Nanobody variants against an addiction module antidote protein

The target is an addiction module antidote protein from Pseudomonadota. Its site is mostly helical, with adjoining loops, and mixes hydrophobic and charged residues.

Target sequence: MALKITPFDAAEYFDDAESQAEFLADAFETGDATYIAHALGVIARARGMTAVAKNAGVTREALYKALSDKGDPRLSTLLGVTKALGLQLDVKPIGPGSLGA

Starting nanobody: EVQLVESGGGVVQPGGSLRLSCAASGFTLSDYVMYWYRQAAGIERELIASIFRGGITRYADSVKGRFTISRDNSENTMYLQMNSLRAEDTGLYYCVKGTFRPTDSETEIELDHWGQGTLVTVSS

Predicted starting complex, target first:
Amino acid sequence: MALKITPFDAAEYFDDAESQAEFLADAFETGDATYIAHALGVIARARGMTAVAKNAGVTREALYKALSDKGDPRLSTLLGVTKALGLQLDVKPIGPGSLGA
Amino acid sequence: EVQLVESGGGVVQPGGSLRLSCAASGFTLSDYVMYWYRQAAGIERELIASIFRGGITRYADSVKGRFTISRDNSENTMYLQMNSLRAEDTGLYYCVKGTFRPTDSETEIELDHWGQGTLVTVSS
């Protein structure tokens, strides 16, 4: 049986702001900058890359690059993107069990 | 080489339970988004459950509340606990690996490896 490679669009599972925030929080838990950038990119594309770029104060091309697998967005870009998505970053201490894991 | 080996399928009565396993080798399971798909005869493959890298899970409406996806990273194994099984749950169940890939215009997750499937039959 030949296996097909099919695209997956996470926005179909995360179709409102709360569920998108859950997806992004899940990505942030990994601490993997490349994966976080990809996850932001998935949600930004679902919301409209041009609109997100405008609200984040960058060009569409710059946003695309920053959220690609080679991207390492500046803090200002990260903050602009999360704000454009209607999100606010929050910081919590790592619990003793989390550090031990 | 990436391998996904499903097990745990069998024949069960309606209302019964089964636990499927997917043993992964050649990669670290928690570095990827993992899925369970199923296929009934004459029907396209249906995505039924997902577990994302940080542990968040999502389910198709048809299985919500009855099925639970989980993983054990120390065993590099994913599970699907299926409860309250119904005749319509009959099908071949596949473990699937999702990989984020560079994007230029399309969806970011590629379903790049599929197991061979394990058969679940729900009949009275």

All structures and outcomes here come from computational modelling and scoring of the interface, with nothing measured experimentally. Each candidate adds one or more swaps to the incumbent, the best design so far, which is initially the starting nanobody.

How does F52Y + G54A + R58N in CDR2 fare?

Result: Predicted affinity falls sharply. In the incumbent, Phe52 rests against target Phe8, Phe14 and Phe23, the Gly54 backbone hydrogen-bonds to target Asp26, and Arg58 forms a salt bridge with target Glu22. The candidate cannot be placed reliably, and no single swap can be blamed.

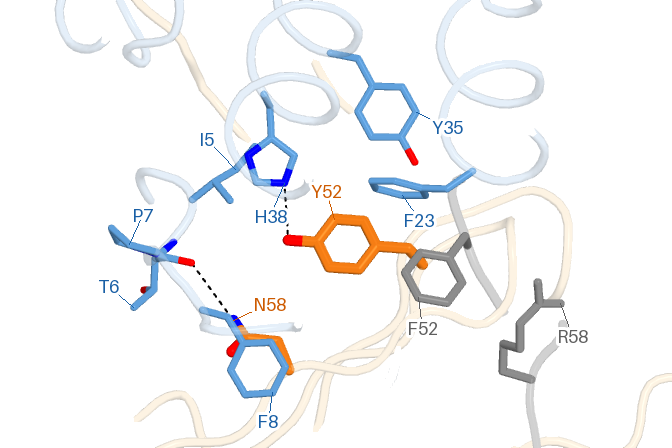
F52Y and R58N with target Phe8, Phe23 and Tyr35, showing old side chains in gray, new ones in orange and target residues in blue. Dashes in these pictures mark polar contacts in a single prediction; the text goes by what most predictions agree on, which may be fewer bonds.

What does G54R do alone?

Result: It is far inferior by the score. No dependable pose emerges, but arginine may crowd the site or disfavor the backbone shape that lets glycine bond to target Asp26.

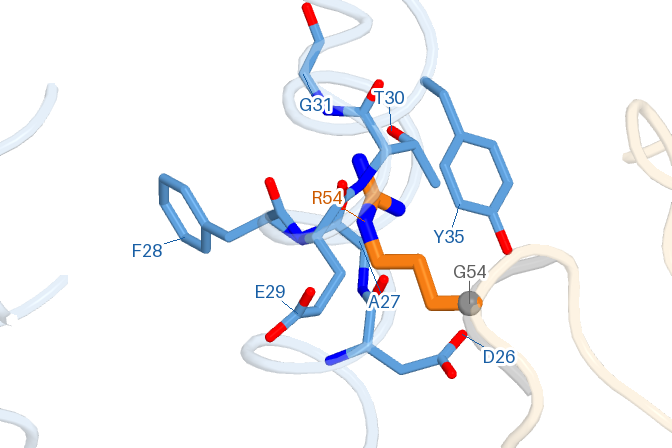
G54R laid onto the incumbent's pose, with target Asp26, Glu29 and Thr30.

What about F52G + R53G + G54R?

Result: Predicted affinity again falls steeply. Besides repeating G54R, this removes the Phe52 ring and the Arg53 side chain, which lies against target Thr30 and Tyr35 and pairs with target Asp32. The new arrangement is uncertain.

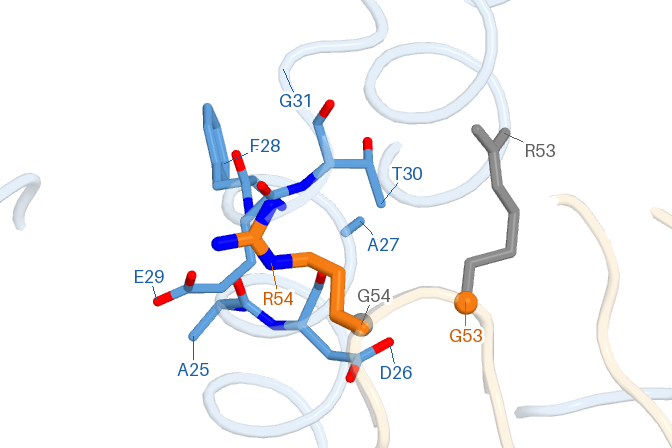
G54R and R53G laid onto the incumbent's pose, with target Ala25 through Gly31.

How does G55K + I56K + L111H compare?

Result: This candidate is much inferior by the score. The incumbent's Gly55 and Ile56 both hydrogen-bond to target Asp26 through their backbones, while Leu111 in CDR3 only grazes target Lys4, Ile5 and Thr6. Lysines might seem suited to an acidic patch, but may disturb the loop's fit; no trustworthy pose confirms this.

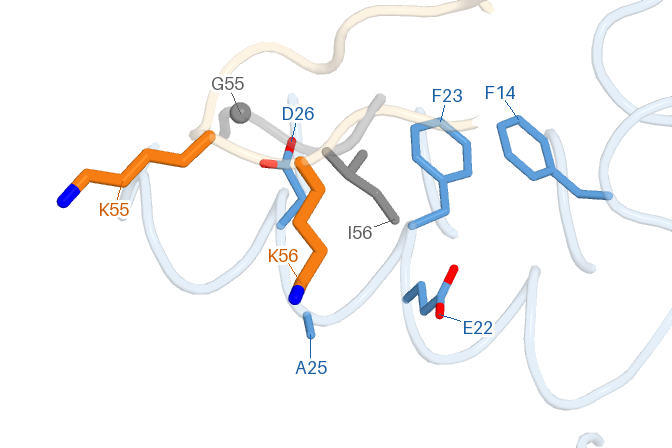
I56K and G55K with target Phe14, Glu22 and Asp26.

What follows from I56F + E108D + L111D?

Result: Predicted affinity falls a long way. Binder Ile56 fits against target Glu22 and Asp26, whereas binder Glu108 and Leu111 make only marginal contact. A ring may be too bulky at 56, although the pose is unresolved and the aspartates could also contribute.

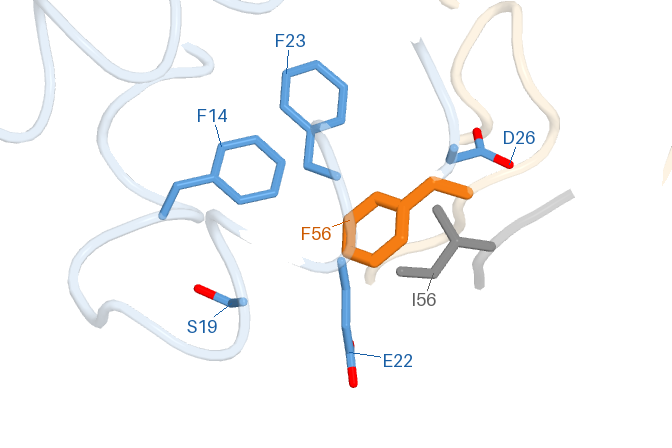
I56F with target Phe14, Glu22 and Asp26.

Where does R53Y + E108S + L111F stand?

Result: By the score, it is far inferior. Tyrosine cannot reproduce the salt bridge from binder Arg53 to target Asp32. That is a plausible cause, but three swaps and an unreliable model leave it open.

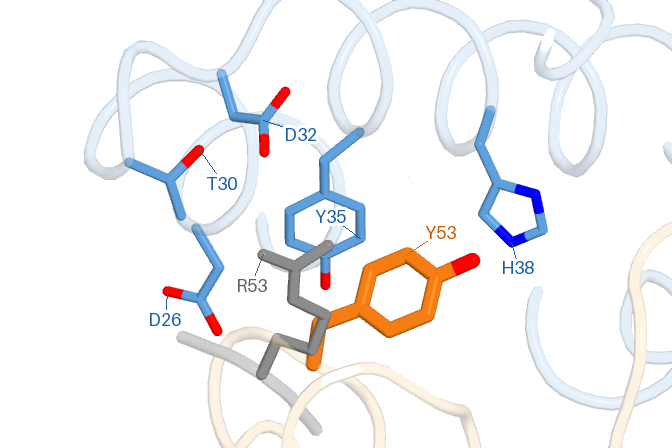
R53Y with target Thr30, Asp32 and Tyr35.

What is the effect of E110D in CDR3?

Result: Predicted affinity is essentially unchanged, and the incumbent stays. The shorter aspartate nearly loses glutamate's contact with target Ile5, while binder Glu108 gains one with target Pro7, perhaps in compensation.

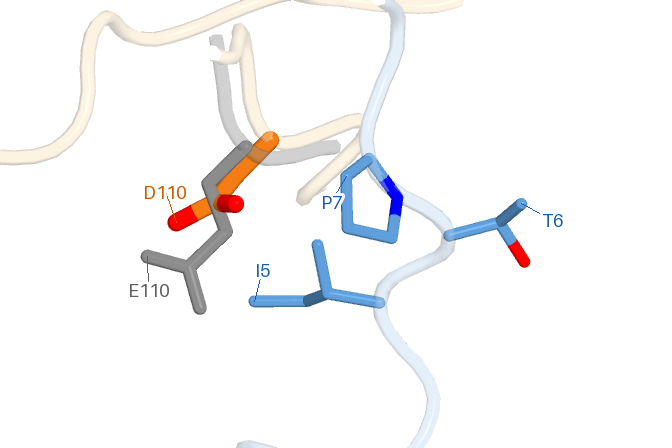
E110D with target Ile5, Thr6 and Pro7.

How does I56N fare alone?

Result: It is inferior by the score. Asparagine is similar in size to isoleucine but polar, suggesting that hydrocarbon packing matters here even beside target Glu22 and Asp26. Its own contacts cannot be modelled with confidence.

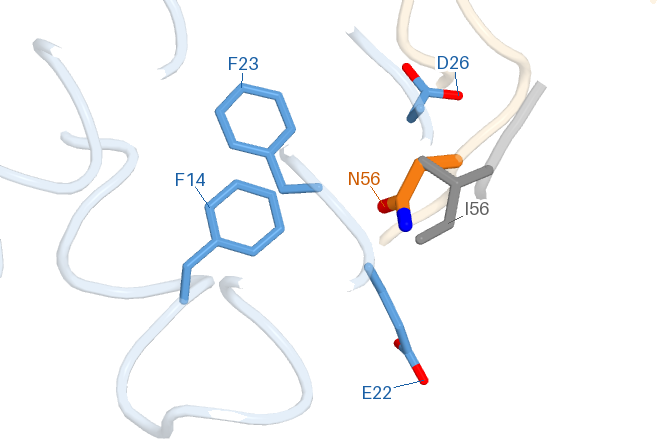
I56N with target Phe14, Glu22, Phe23 and Asp26.

What happens with R58K + P102N + L111A?

Result: Predicted affinity falls heavily. Binder Arg58 lies against target Tyr13 and Phe14 while pairing with Glu22, and binder Pro102 meets target Asp69. Lysine keeps the charge but lacks arginine's flat end group, and losing proline may loosen CDR3. Without a credible pose, both explanations are tentative.

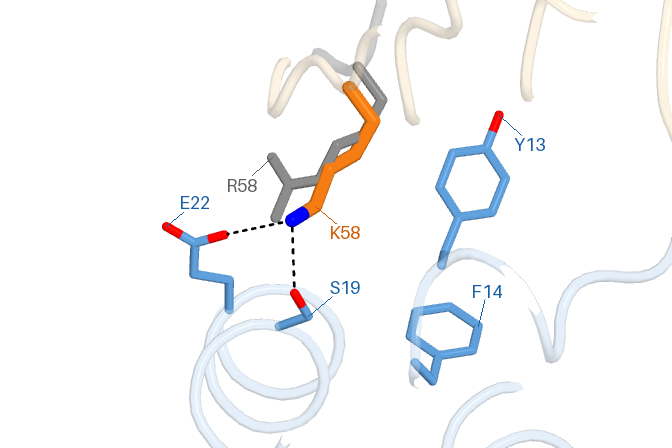
R58K with target Tyr13, Phe14 and Glu22.

What does T107F do in CDR3?

Result: Predicted affinity rises sharply, and this candidate becomes the incumbent. Threonine contacts target Phe8, whereas phenylalanine reaches target Gly41, Val42, Met49, Tyr64 and Leu67, probably filling a hydrophobic pocket between helices. Binder Phe52, Phe100 and Pro102 also gain contacts with target Ala10, Val42 and Ser68, respectively.

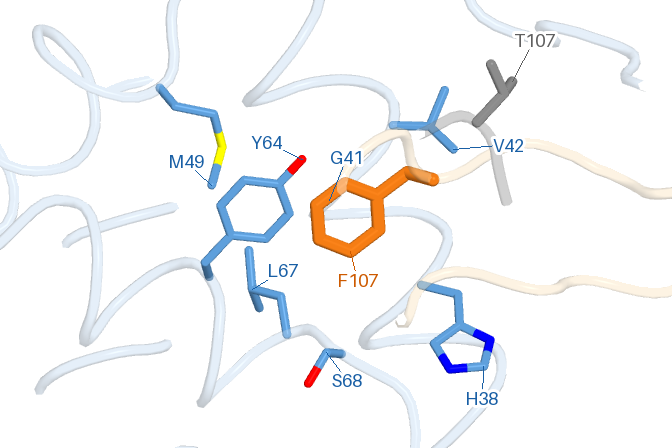
T107F, with the old binder laid onto the new pose, beside target Val42, Tyr64 and Leu67.

How does S105D compare with this incumbent?

Result: The two are level by the score, so the swap is not kept. Binder Ser105 touches target Tyr64 and makes a backbone hydrogen bond to it. Aspartate instead forms a salt bridge with target Arg60, apparently an even trade.

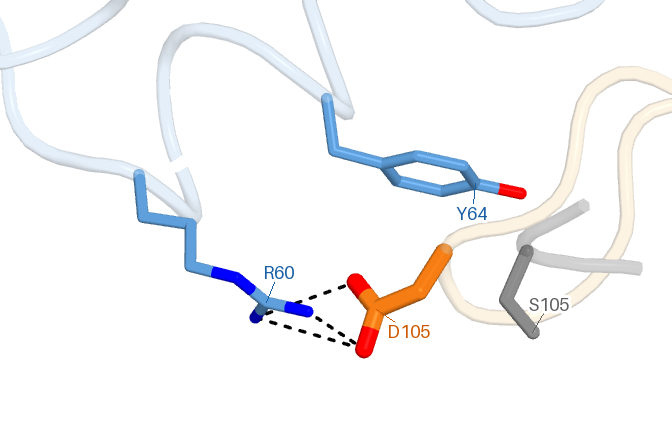
S105D with target Arg60 and Tyr64.

And what about S105Q?

Result: Predicted affinity holds about steady, and serine stays. Glutamine still leans on target Tyr64 but hydrogen-bonds to target Arg60 instead. The position seems to tolerate different polar side chains.

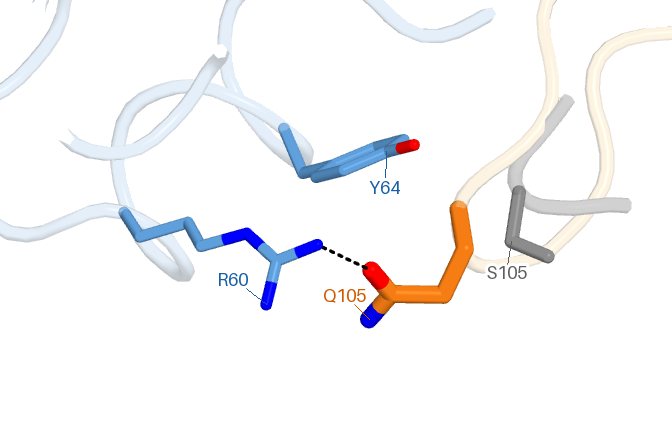
S105Q with target Arg60 and Tyr64.

What comes of F107P?

Result: The candidate is inferior by the score. Of the ring's contacts, proline retains only target Val42, probably leaving the pocket underfilled. Binder Phe52 also loses target Phe8 and Ala10, and binder Arg58 loses a hydrogen bond to the backbone of target Tyr13.

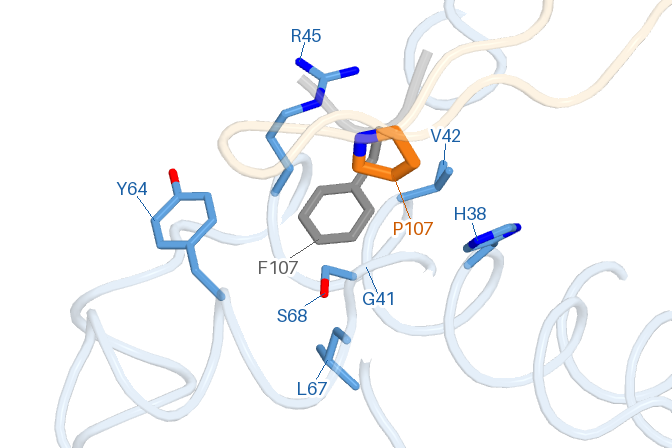
F107P with target Gly41, Val42, Tyr64 and Leu67.

Where does I56L + F100L + E108V stand?

Result: It is superior by the score, and all three swaps carry forward. Leu56 keeps isoleucine's contacts and adds target Phe14. Leu100 keeps target Tyr35, His38 and Val42 and adds Ala39, while Val108 touches target Pro7 as glutamate does.

Elsewhere, binder Glu106 gains target Arg45 and binder Phe107 gains target Ser68, although Phe52 and Arg58 lose the same contacts as with F107P. The leucines may fit their nonpolar neighbors better, but no swap can be credited separately.

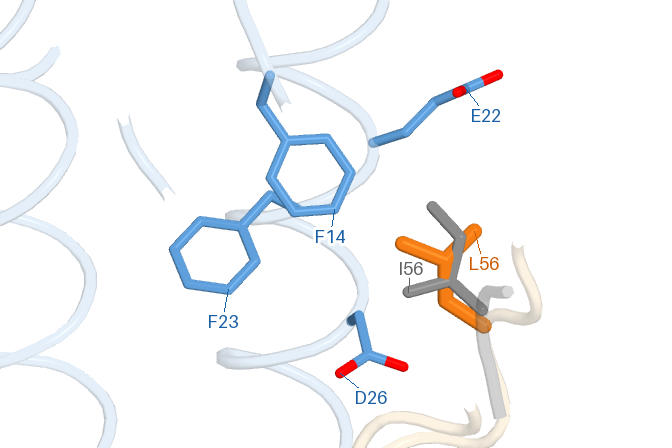
I56L with target Phe14, Glu22, Phe23 and Asp26.

How does F52L + R58K + F107V fare?

Result: Predicted affinity falls far below the incumbent's. The swaps remove the rings facing target Phe14 and Phe23 and the Val42 pocket, and alter the partner of target Glu22. Lost packing is a likely cause, though no reliable pose shows it.

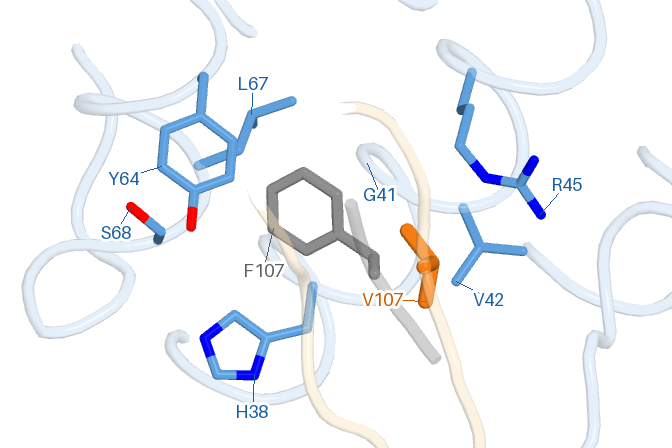
F107V laid onto the incumbent's pose, with target Val42, Tyr64 and Leu67.

What is the effect of F107M?

Result: Methionine is inferior by the score. It keeps target His38, Gly41 and Val42, adding Arg45 and a backbone-to-backbone hydrogen bond with target Phe8, but loses target Tyr64, Leu67 and Ser68. Binder Tyr35 and Leu47 also lose target Phe8, and binder Leu100 loses target Ala39. A flexible chain seems to span this pocket less well than a ring.

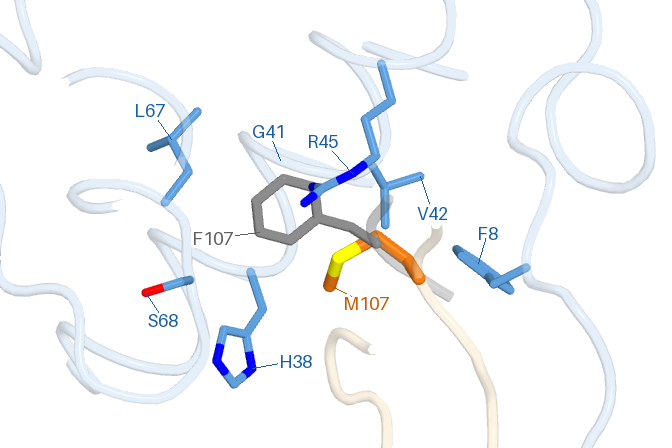
F107M with target Phe8, His38, Val42 and Arg45.

The best design overall carries I56L + F100L + T107F + E108V. It is far superior to the start by the score, and its interface is predicted with moderate confidence.

Final nanobody: EVQLVESGGGVVQPGGSLRLSCAASGFTLSDYVMYWYRQAAGIERELIASIFRGGLTRYADSVKGRFTISRDNSENTMYLQMNSLRAEDTGLYYCVKGTLRPTDSEFVIELDHWGQGTLVTVSS

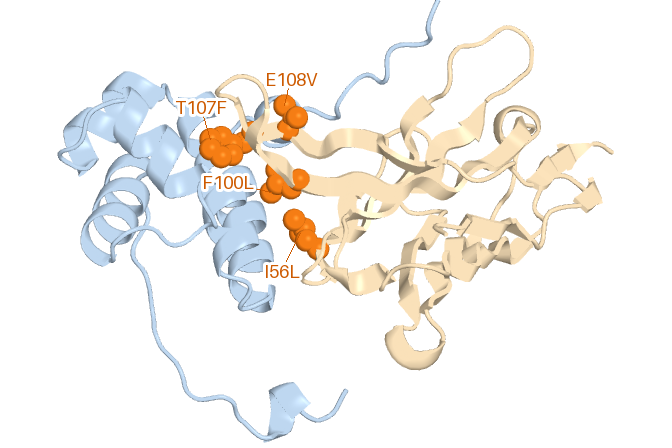
The final complex, with the target pale blue, the binder pale orange and side chains that differ from the start as orange spheres.

Against this target, the predictions favor phenylalanine at binder position 107, spanning the pocket from target Val42 to Tyr64 and Leu67. They also favor Leu56, Leu100 and Val108 as a set. In CDR2, they support keeping Phe52 against the target's phenylalanines, Gly54 and Gly55 beside target Asp26, and Arg53 and Arg58 paired with target Asp32 and Glu22, although of these only Gly54 is tested alone. The polar swaps tried at binder positions 105 and 110 make little difference. The predictions argue against arginine at 54, a polar side chain at 56, and threonine, proline or methionine in place of the ring at 107.